# Editing a minibinder against an Opitutae DJ-1/PfpI domain protein

The surface covered by the binder is a mostly helical patch on a DJ-1/PfpI domain-containing protein from an Opitutae bacterium. Leucines, serines and a histidine form its middle, with charged side chains around the edges. The binder is a helical miniprotein of 66 residues.

Target sequence: MQKSAIVLLATGFEEIEATCPIDLLRRADVSTTIASCEEGLLVAGRSGIKIEADRHLDQDLDKNHDMLVIPGGPAVFKLRNNLRILSLIHSFDENEKPIGAICAAPLLLLDSKVLRTRKHTAHGSVSDELPNLDTTQRVVQDENLTTSRGAGTAIEFGLGLIEVLHGKEKAKEIGHSIHAGTLPIREKRQ

Starting binder: MTLKEMIEQIIKEVKNPELKEKLKQLLKEFEESGVPEEDAYEFFIAALEIVYEIDKDKAHRKKAAQ

Predicted structure:
Amino acid sequence: MQKSAIVLLATGFEEIEATCPIDLLRRADVSTTIASCEEGLLVAGRSGIKIEADRHLDQDLDKNHDMLVIPGGPAVFKLRNNLRILSLIHSFDENEKPIGAICAAPLLLLDSKVLRTRKHTAHGSVSDELPNLDTTQRVVQDENLTTSRGAGTAIEFGLGLIEVLHGKEKAKEIGHSIHAGTLPIREKRQ
Amino acid sequence: MTLKEMIEQIIKEVKNPELKEKLKQLLKEFEESGVPEEDAYEFFIAALEIVYEIDKDKAHRKKAAQ
């Protein structure tokens, strides 16, 4: 049976952090729904890129998605006051379903009381509210939570989400196909 | 924004009278408890659970109307 994911978009979302997991999950044959948290389907990112969501979030809540994915960006701070978003996160955790959160989005795991004592990382700018975040790893997985630092780790974040749903071999396959990893920018001397 | 304010916003939008009353009753119990919002873990979790049920009901109603 095909796995499914829901990716939340709200005004001010980080474009790299949203598009990387959407693209990568779809490459891995995950049915990936882009859900708007706004009244309209056309959602503007923090740098002005507009993405048309597949559905309003309200229309999709009775579906059993396997995974919830929350991009970062300024949008996160608006979502912190949204009980519907927090209740969705809480419901996924109560059912032990995978949740991915990147950049500032791990604050929503704190707000919905699902973070508890679990290992996590996040954007450095939110360390005052997440003093135990791990600054040494690009992607952190603990139980059903997958967290990552920000736009510069978005590819690894997406590959980590594939690993959660389809295992390490599928994640490696996709990673190789997009040339993920580190190649030197130029040859080293000596 | 306070927990009360967040709940009140949702109450205005709820169409299902049973779920609306559930949320109103929860808010009443929270206010009568005297528990500060920062210590109101149990009320917060209960609110999230009712909100989830409201959202499922709303999605079901939209689907049935089409």
């Amino acid at each position: 049976m095909q796995k499914s994911a829901i990716v939340l978009l709200a005004t001010g979302f980080e474009e790299i952090e949203a598009t990387c997991p959407i693209d990568l999950l779809r490459r891995a044959d995950v049915s990936t729904t882009i859900a708007s948290c706004e009244e309209g389907l056309l959602v503007a990112g923090r740098s002005g890129i507009k993405i048309e969501a597949d559905r309003h979030l309200d229309q999709d809540l009775d579906k059993n998605h396997d995974m919830l994915v929350i991009p970062g960006g300024p949008a996160v701070f608006k979502l912190r006051n949204n009980l519907r978003i927090l209740s969705l996160i809480h419901s996924f955790d109560e059912n032990e379903k995978p949740i991915g959160a990147i950049c500032a989005a791990p604050l929503l795991l704190l707000d919905s009381k699902v973070l508890r004592t679990r290992k996590h990382t996040a954007h450095g700018s939110v360390s005052d509210e997440l003093p135990n975040l791990d600054t040494t790893q690009r992607v952190v997985q603990d139980e059903n939570l997958t967290t990552s630092r920000g736009a510069g780790t978005a590819i690894e974040f997406g590959l980590g989400l594939i690993e959660v749903l389809h295992g390490k071999e599928k994640a490696k396959e996709i990673g190789h196909s997009i040339h993920a990893g580190t190649l030197p920018i130029r040859e080293k001397r000596q | 924004m306070t927990l009360k304010e967040m709940i009140e916003q949702i109450i205005k939008e709820v169409k299902n009278p049973e779920l609306k009353e559930k949320l109103k009753q929860l808010l009443k119990e929270f206010e009568e408890s005297g528990v500060p919002e920062e210590d109101a873990y149990e009320f917060f979790i209960a609110a999230l659970e009712i909100v989830y049920e409201i959202d499922k009901d709303k999605a079901h109603r939209k689907k049935a109307a089409q």

All structures and effects described here come from computation, and none is measured by experiment.

At the start, the binder's third helix makes most of the contacts. Its Phe44, Ile45, Leu48 and Val51 lie across a strip that includes target Leu83, Leu86, Ser87 and His90, while its first helix reaches target Leu83 and Arg84. Each round makes one edit to the current lead, which is initially this design.

## Round 1: E49R

Relative to the starting design, E49R is predicted to strengthen association with the target. Binder Glu49, on the third helix, only grazes target His90, whereas arginine forms a salt bridge with target Glu94. Binder Tyr52 also gains contact with target Ser87. Offering an opposite charge to the acidic side chain is the likely benefit, and the edit is kept.

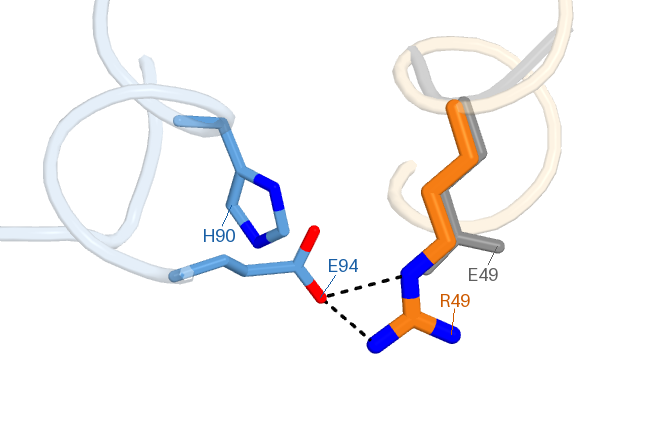
E49R beside target His90 and Glu94, with the old side chain in gray, the new one in orange and target residues in blue. Dashes in these pictures mark polar contacts in a single prediction; some don't hold up in repeat predictions, and the text doesn't count them.

## Round 2: I10Q

Predicted affinity is compromised by I10Q. On the binder's first helix, Ile10 rests against target Leu83, while glutamine only brushes Leu83 and Arg84. A polar amide is probably a poorer cover for that leucine than a hydrocarbon side chain. Ile10 stays.

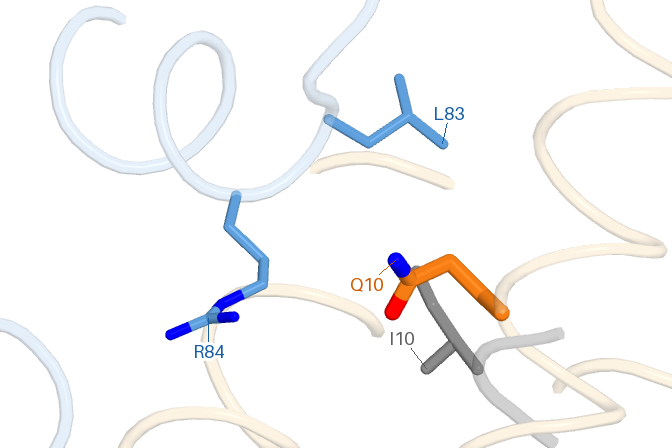
I10Q with target Leu83 and Arg84.

## Round 3: D55E

In the modelled complex, D55E enhances affinity. At this third-helix position, both acids lie against target Leu61 and Arg84 and form a salt bridge with the arginine. Elsewhere, binder Val51 gains packing against target Leu83, and binder Lys62 against target Asp58. The extra methylene may let the helix settle better, though the residue's own contacts do not explain the gain. Glu55 joins the current lead.

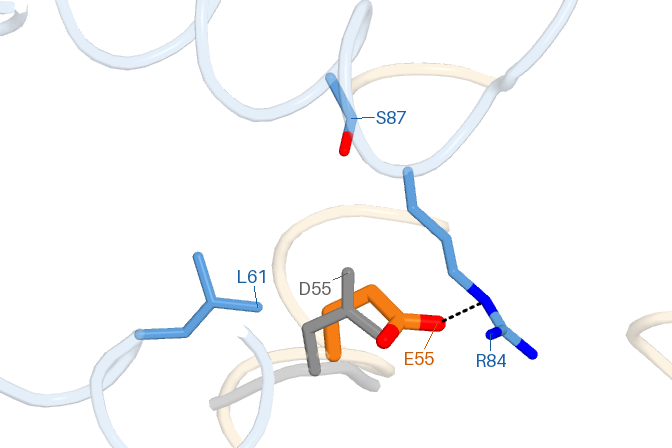
D55E with target Leu61, Arg84 and Ser87.

## Round 4: V51L

With V51L in place, the target is predicted to be engaged far worse than by the current lead. Binder Val51, midway along the third helix, touches target Leu83, Arg84 and Ser87. Leucine retains only Leu83, and binder Met6 loses contact with target Asn81. The longer side chain plausibly fits badly in a tight space and shifts the binder. The edit is dropped.

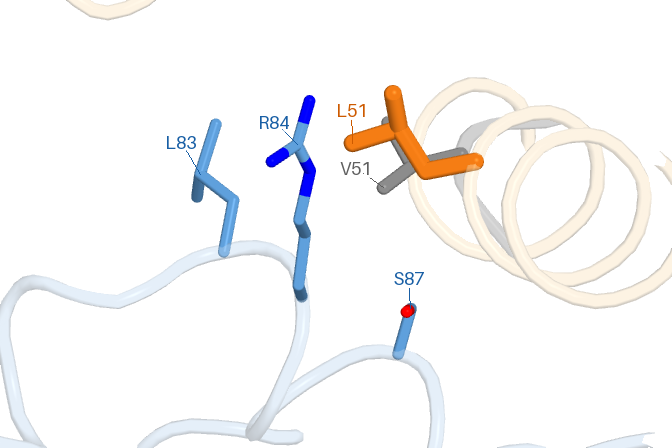
V51L with target Leu83, Arg84 and Ser87.

## Round 5: Y41D

Computed affinity improves after Y41D. Binder Tyr41, early in the third helix, leans on target Lys113; aspartate keeps that contact and adds a salt bridge. The new charge pair apparently outweighs losses elsewhere, including the bridge from binder Glu13 to target Arg84 and the packing of binder Glu55 against target Leu61. Asp41 is carried forward.

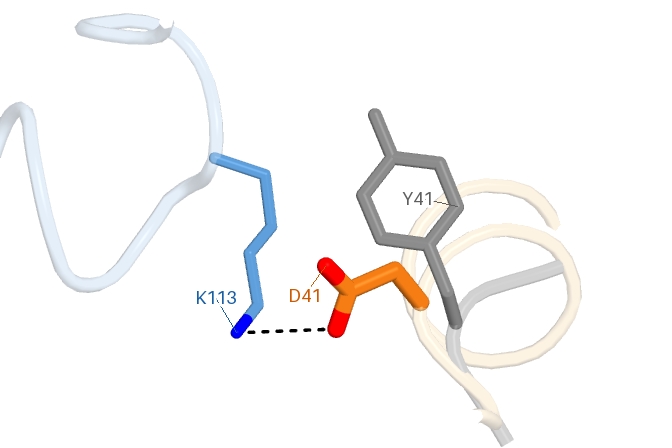
Y41D with target Lys113.

## Round 6: A47L

Compared with the current lead, A47L strengthens the predicted association. Binder Ala47, on the third helix, has no persistent target contact, and leucine just reaches target Leu83, while binder Met6 stops packing there. These contacts do not account for the gain, although leucine might fill space beside the hydrophobic patch. The edit is kept.

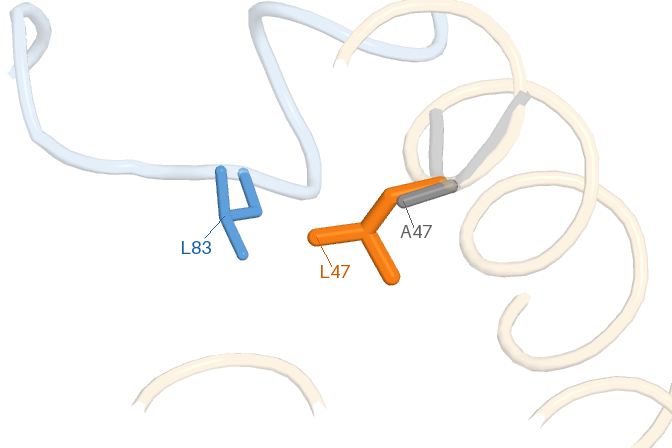
A47L with target Leu83.

## Round 7: E55K

Modelled affinity suffers with E55K. In the current lead, binder Glu55 lies against target Arg84, though it no longer shows a salt bridge. Lysine touches both Arg84 and target Leu61, but places a positive charge beside the arginine. Repulsion probably costs more than the added packing returns, and Glu55 stays.

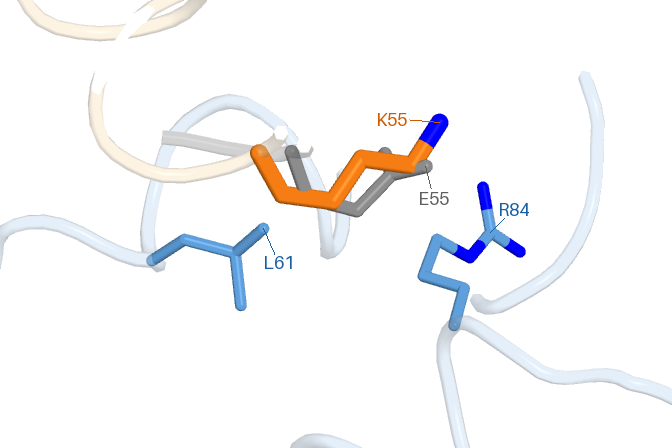
E55K with target Leu61 and Arg84.

## Round 8: Y52T

Y52T is an affinity-neutral change in the computed complex. The ring of binder Tyr52, on the third helix, spreads over target Ser87, Leu88 and Ser91. Threonine instead makes a hydrogen bond to the Ser87 backbone, which may compensate for the lost packing. The current lead keeps tyrosine.

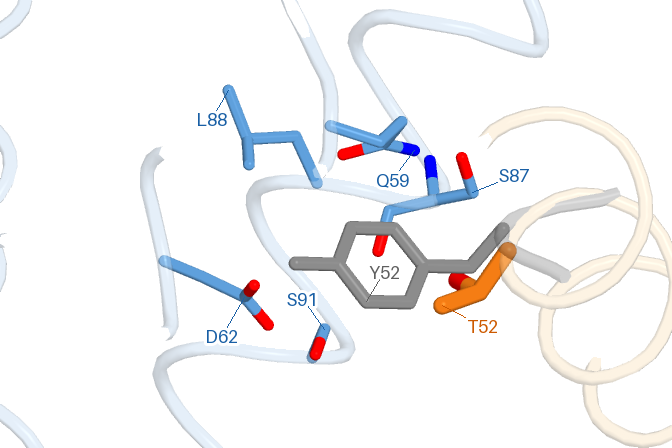
Y52T with target Gln59, Asp62, Ser87, Leu88 and Ser91.

## Round 9: V51N

With V51N, the binder is expected to engage the target about as well as the current lead does. Valine's packing against target Leu83 and Ser87 gives way to hydrogen bonds with the Leu83 backbone and with Ser87. Binder Leu48 also gains a backbone hydrogen bond to that serine. Taken with V51L, this suggests that a compact fit matters more here than hydrophobicity. Val51 is retained.

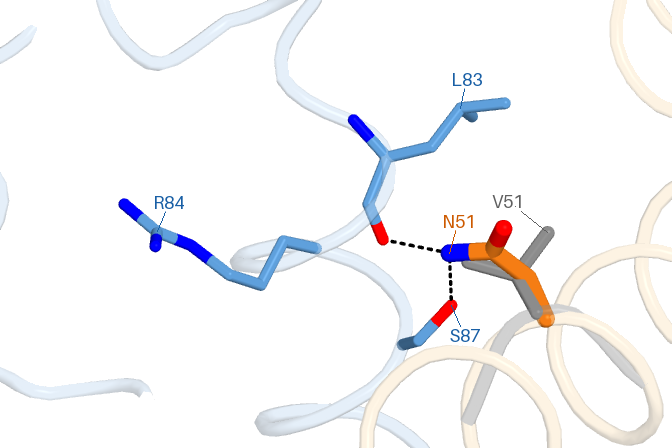
V51N with target Leu83, Arg84 and Ser87.

## Round 10: A59S

Predicted affinity is essentially unchanged after A59S. Binder Ala59, late in the third helix, skims target Asp58, and serine adds a hydrogen bond to that residue's backbone. At the edge of the interface, such a bond may do little more than replace one to water. The edit is not kept.

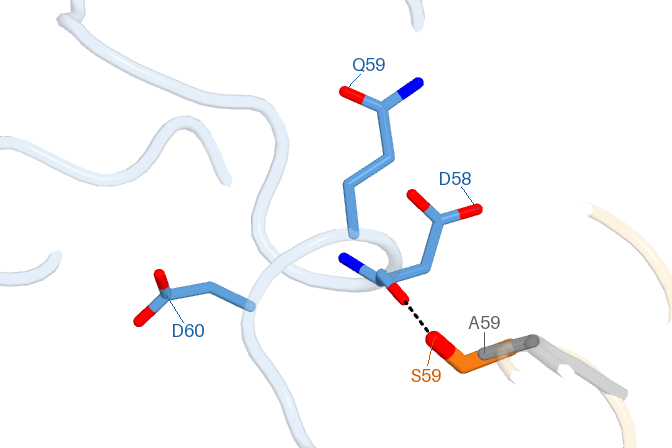
A59S with target Asp58, Gln59 and Asp60.

## Round 11: R49Y

Relative to the current lead, R49Y weakens the modelled association. Both side chains lie against target His90 and Glu94, but tyrosine offers Glu94 a hydrogen bond in place of the salt bridge. Since arginine outperforms both glutamate and tyrosine, its positive charge seems to be what counts. Arg49 stays.

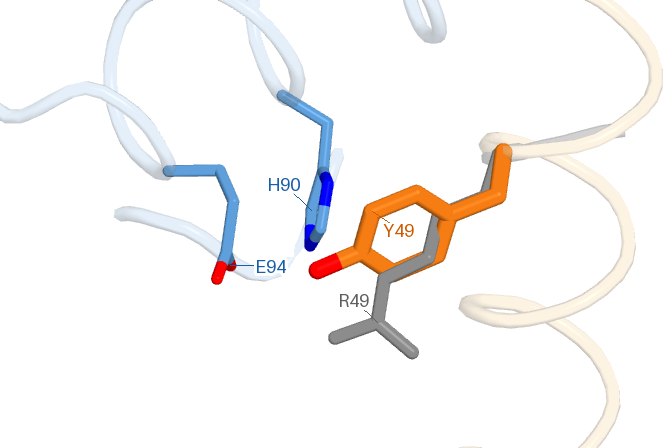
R49Y with target His90 and Glu94.

## Round 12: A59I

A59I leaves computed affinity about where it was. Isoleucine turns alanine's glancing contact into packing against target Asp58 and Leu61, and binder Met6 settles back against target Leu83. Neither a hydroxyl nor added bulk helps at position 59, which suggests that it contributes little. Ala59 remains.

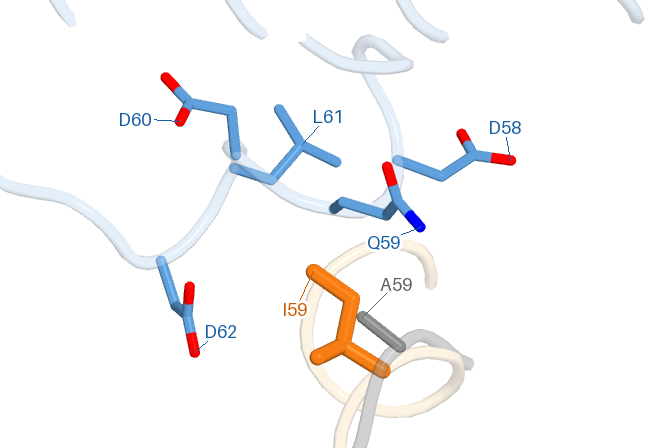
A59I with target Asp58, Gln59, Asp60, Leu61 and Asp62.

## Round 13: F30Y

For the complex, F30Y is predicted to be affinity-neutral. Binder position 30 sits on the second helix, where neither ring makes lasting contact with the target, so the added hydroxyl presumably has no partner across the interface. The edit is set aside.

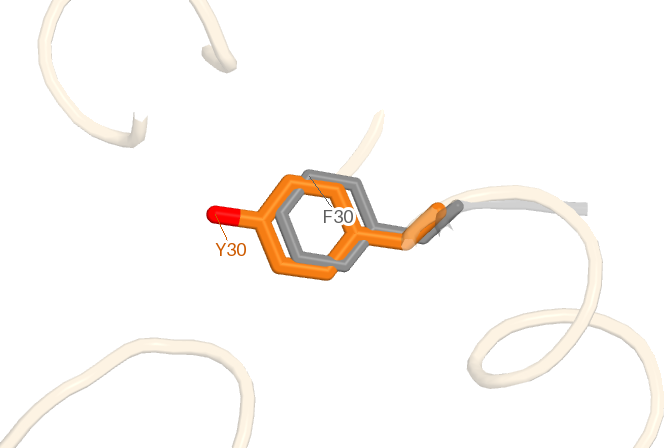
F30Y, with no target residue near enough to be drawn.

## Round 14: G34N

With G34N in place, modelled engagement roughly matches that of the current lead. This binder loop position makes no stable target contact as either glycine or asparagine, consistent with the lack of effect. Gly34 stays.

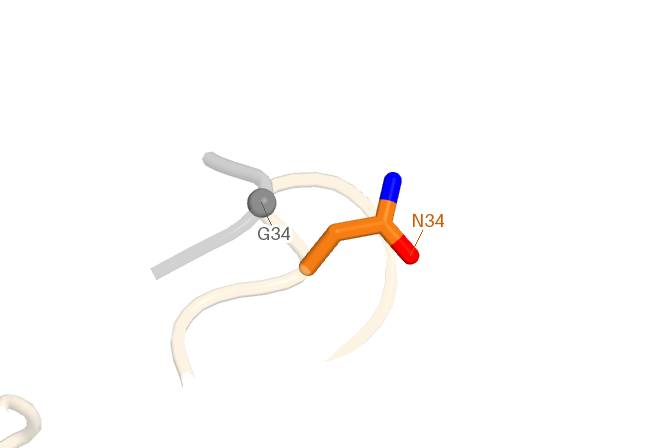
G34N, with no target residue within drawing range.

## Round 15: M6K

Expected affinity is about the same after M6K. Binder Met6, on the first helix, only brushes target Leu83 in the current lead, and lysine holds no contact at all. There is apparently little to lose here, and the edit is not adopted.

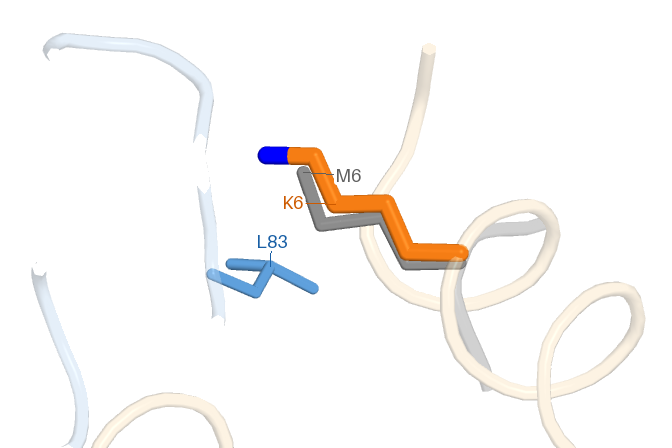
M6K with target Leu83.

## The final design: Y41D+A47L+E49R+D55E

The best design is the one reached in round 6, and it is predicted to bind far better than the start. Its interface is modelled with confidence.

Final binder: MTLKEMIEQIIKEVKNPELKEKLKQLLKEFEESGVPEEDADEFFIALLRIVYEIEKDKAHRKKAAQ

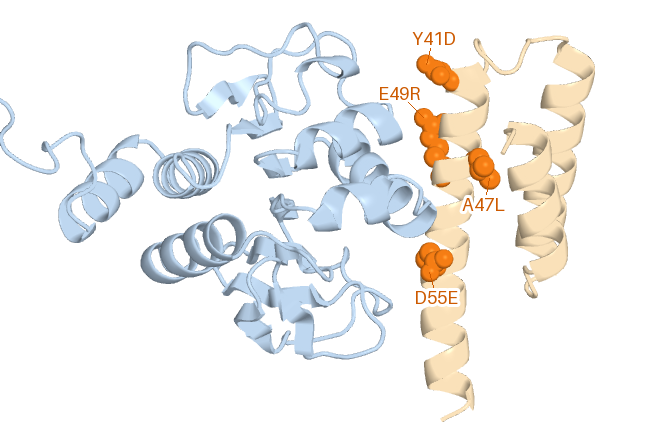
The final complex, with the target in pale blue, the binder in pale orange and the side chains changed by Y41D+A47L+E49R+D55E as orange spheres.

## What this target wants from a binder

The predictions favor one main helix with a hydrophobic middle. Binder Phe44, Ile45 and Leu48 together cover target Leu83, Leu86, His90 and Lys113, although no edit tests them. Binder position 51 appears to need a compact side chain, with valine and asparagine both serving, and position 52 accepts tyrosine or threonine. Near target Leu83, leucine is preferred to alanine at binder position 47, and isoleucine to glutamine at position 10.

Around that middle, the predictions favor complementary charges: binder Asp41 for target Lys113, binder Arg49 for target Glu94, and binder Glu55 beside target Arg84. Binder Lys62 also pairs with target Asp58 in the final model. The edits tried at binder positions 6, 30, 34 and 59 make little difference.

The changes to avoid, by these predictions, are a polar replacement for binder Ile10, a positive charge at position 55, loss of the positive charge at 49 and, above all, the bulk of leucine at 51.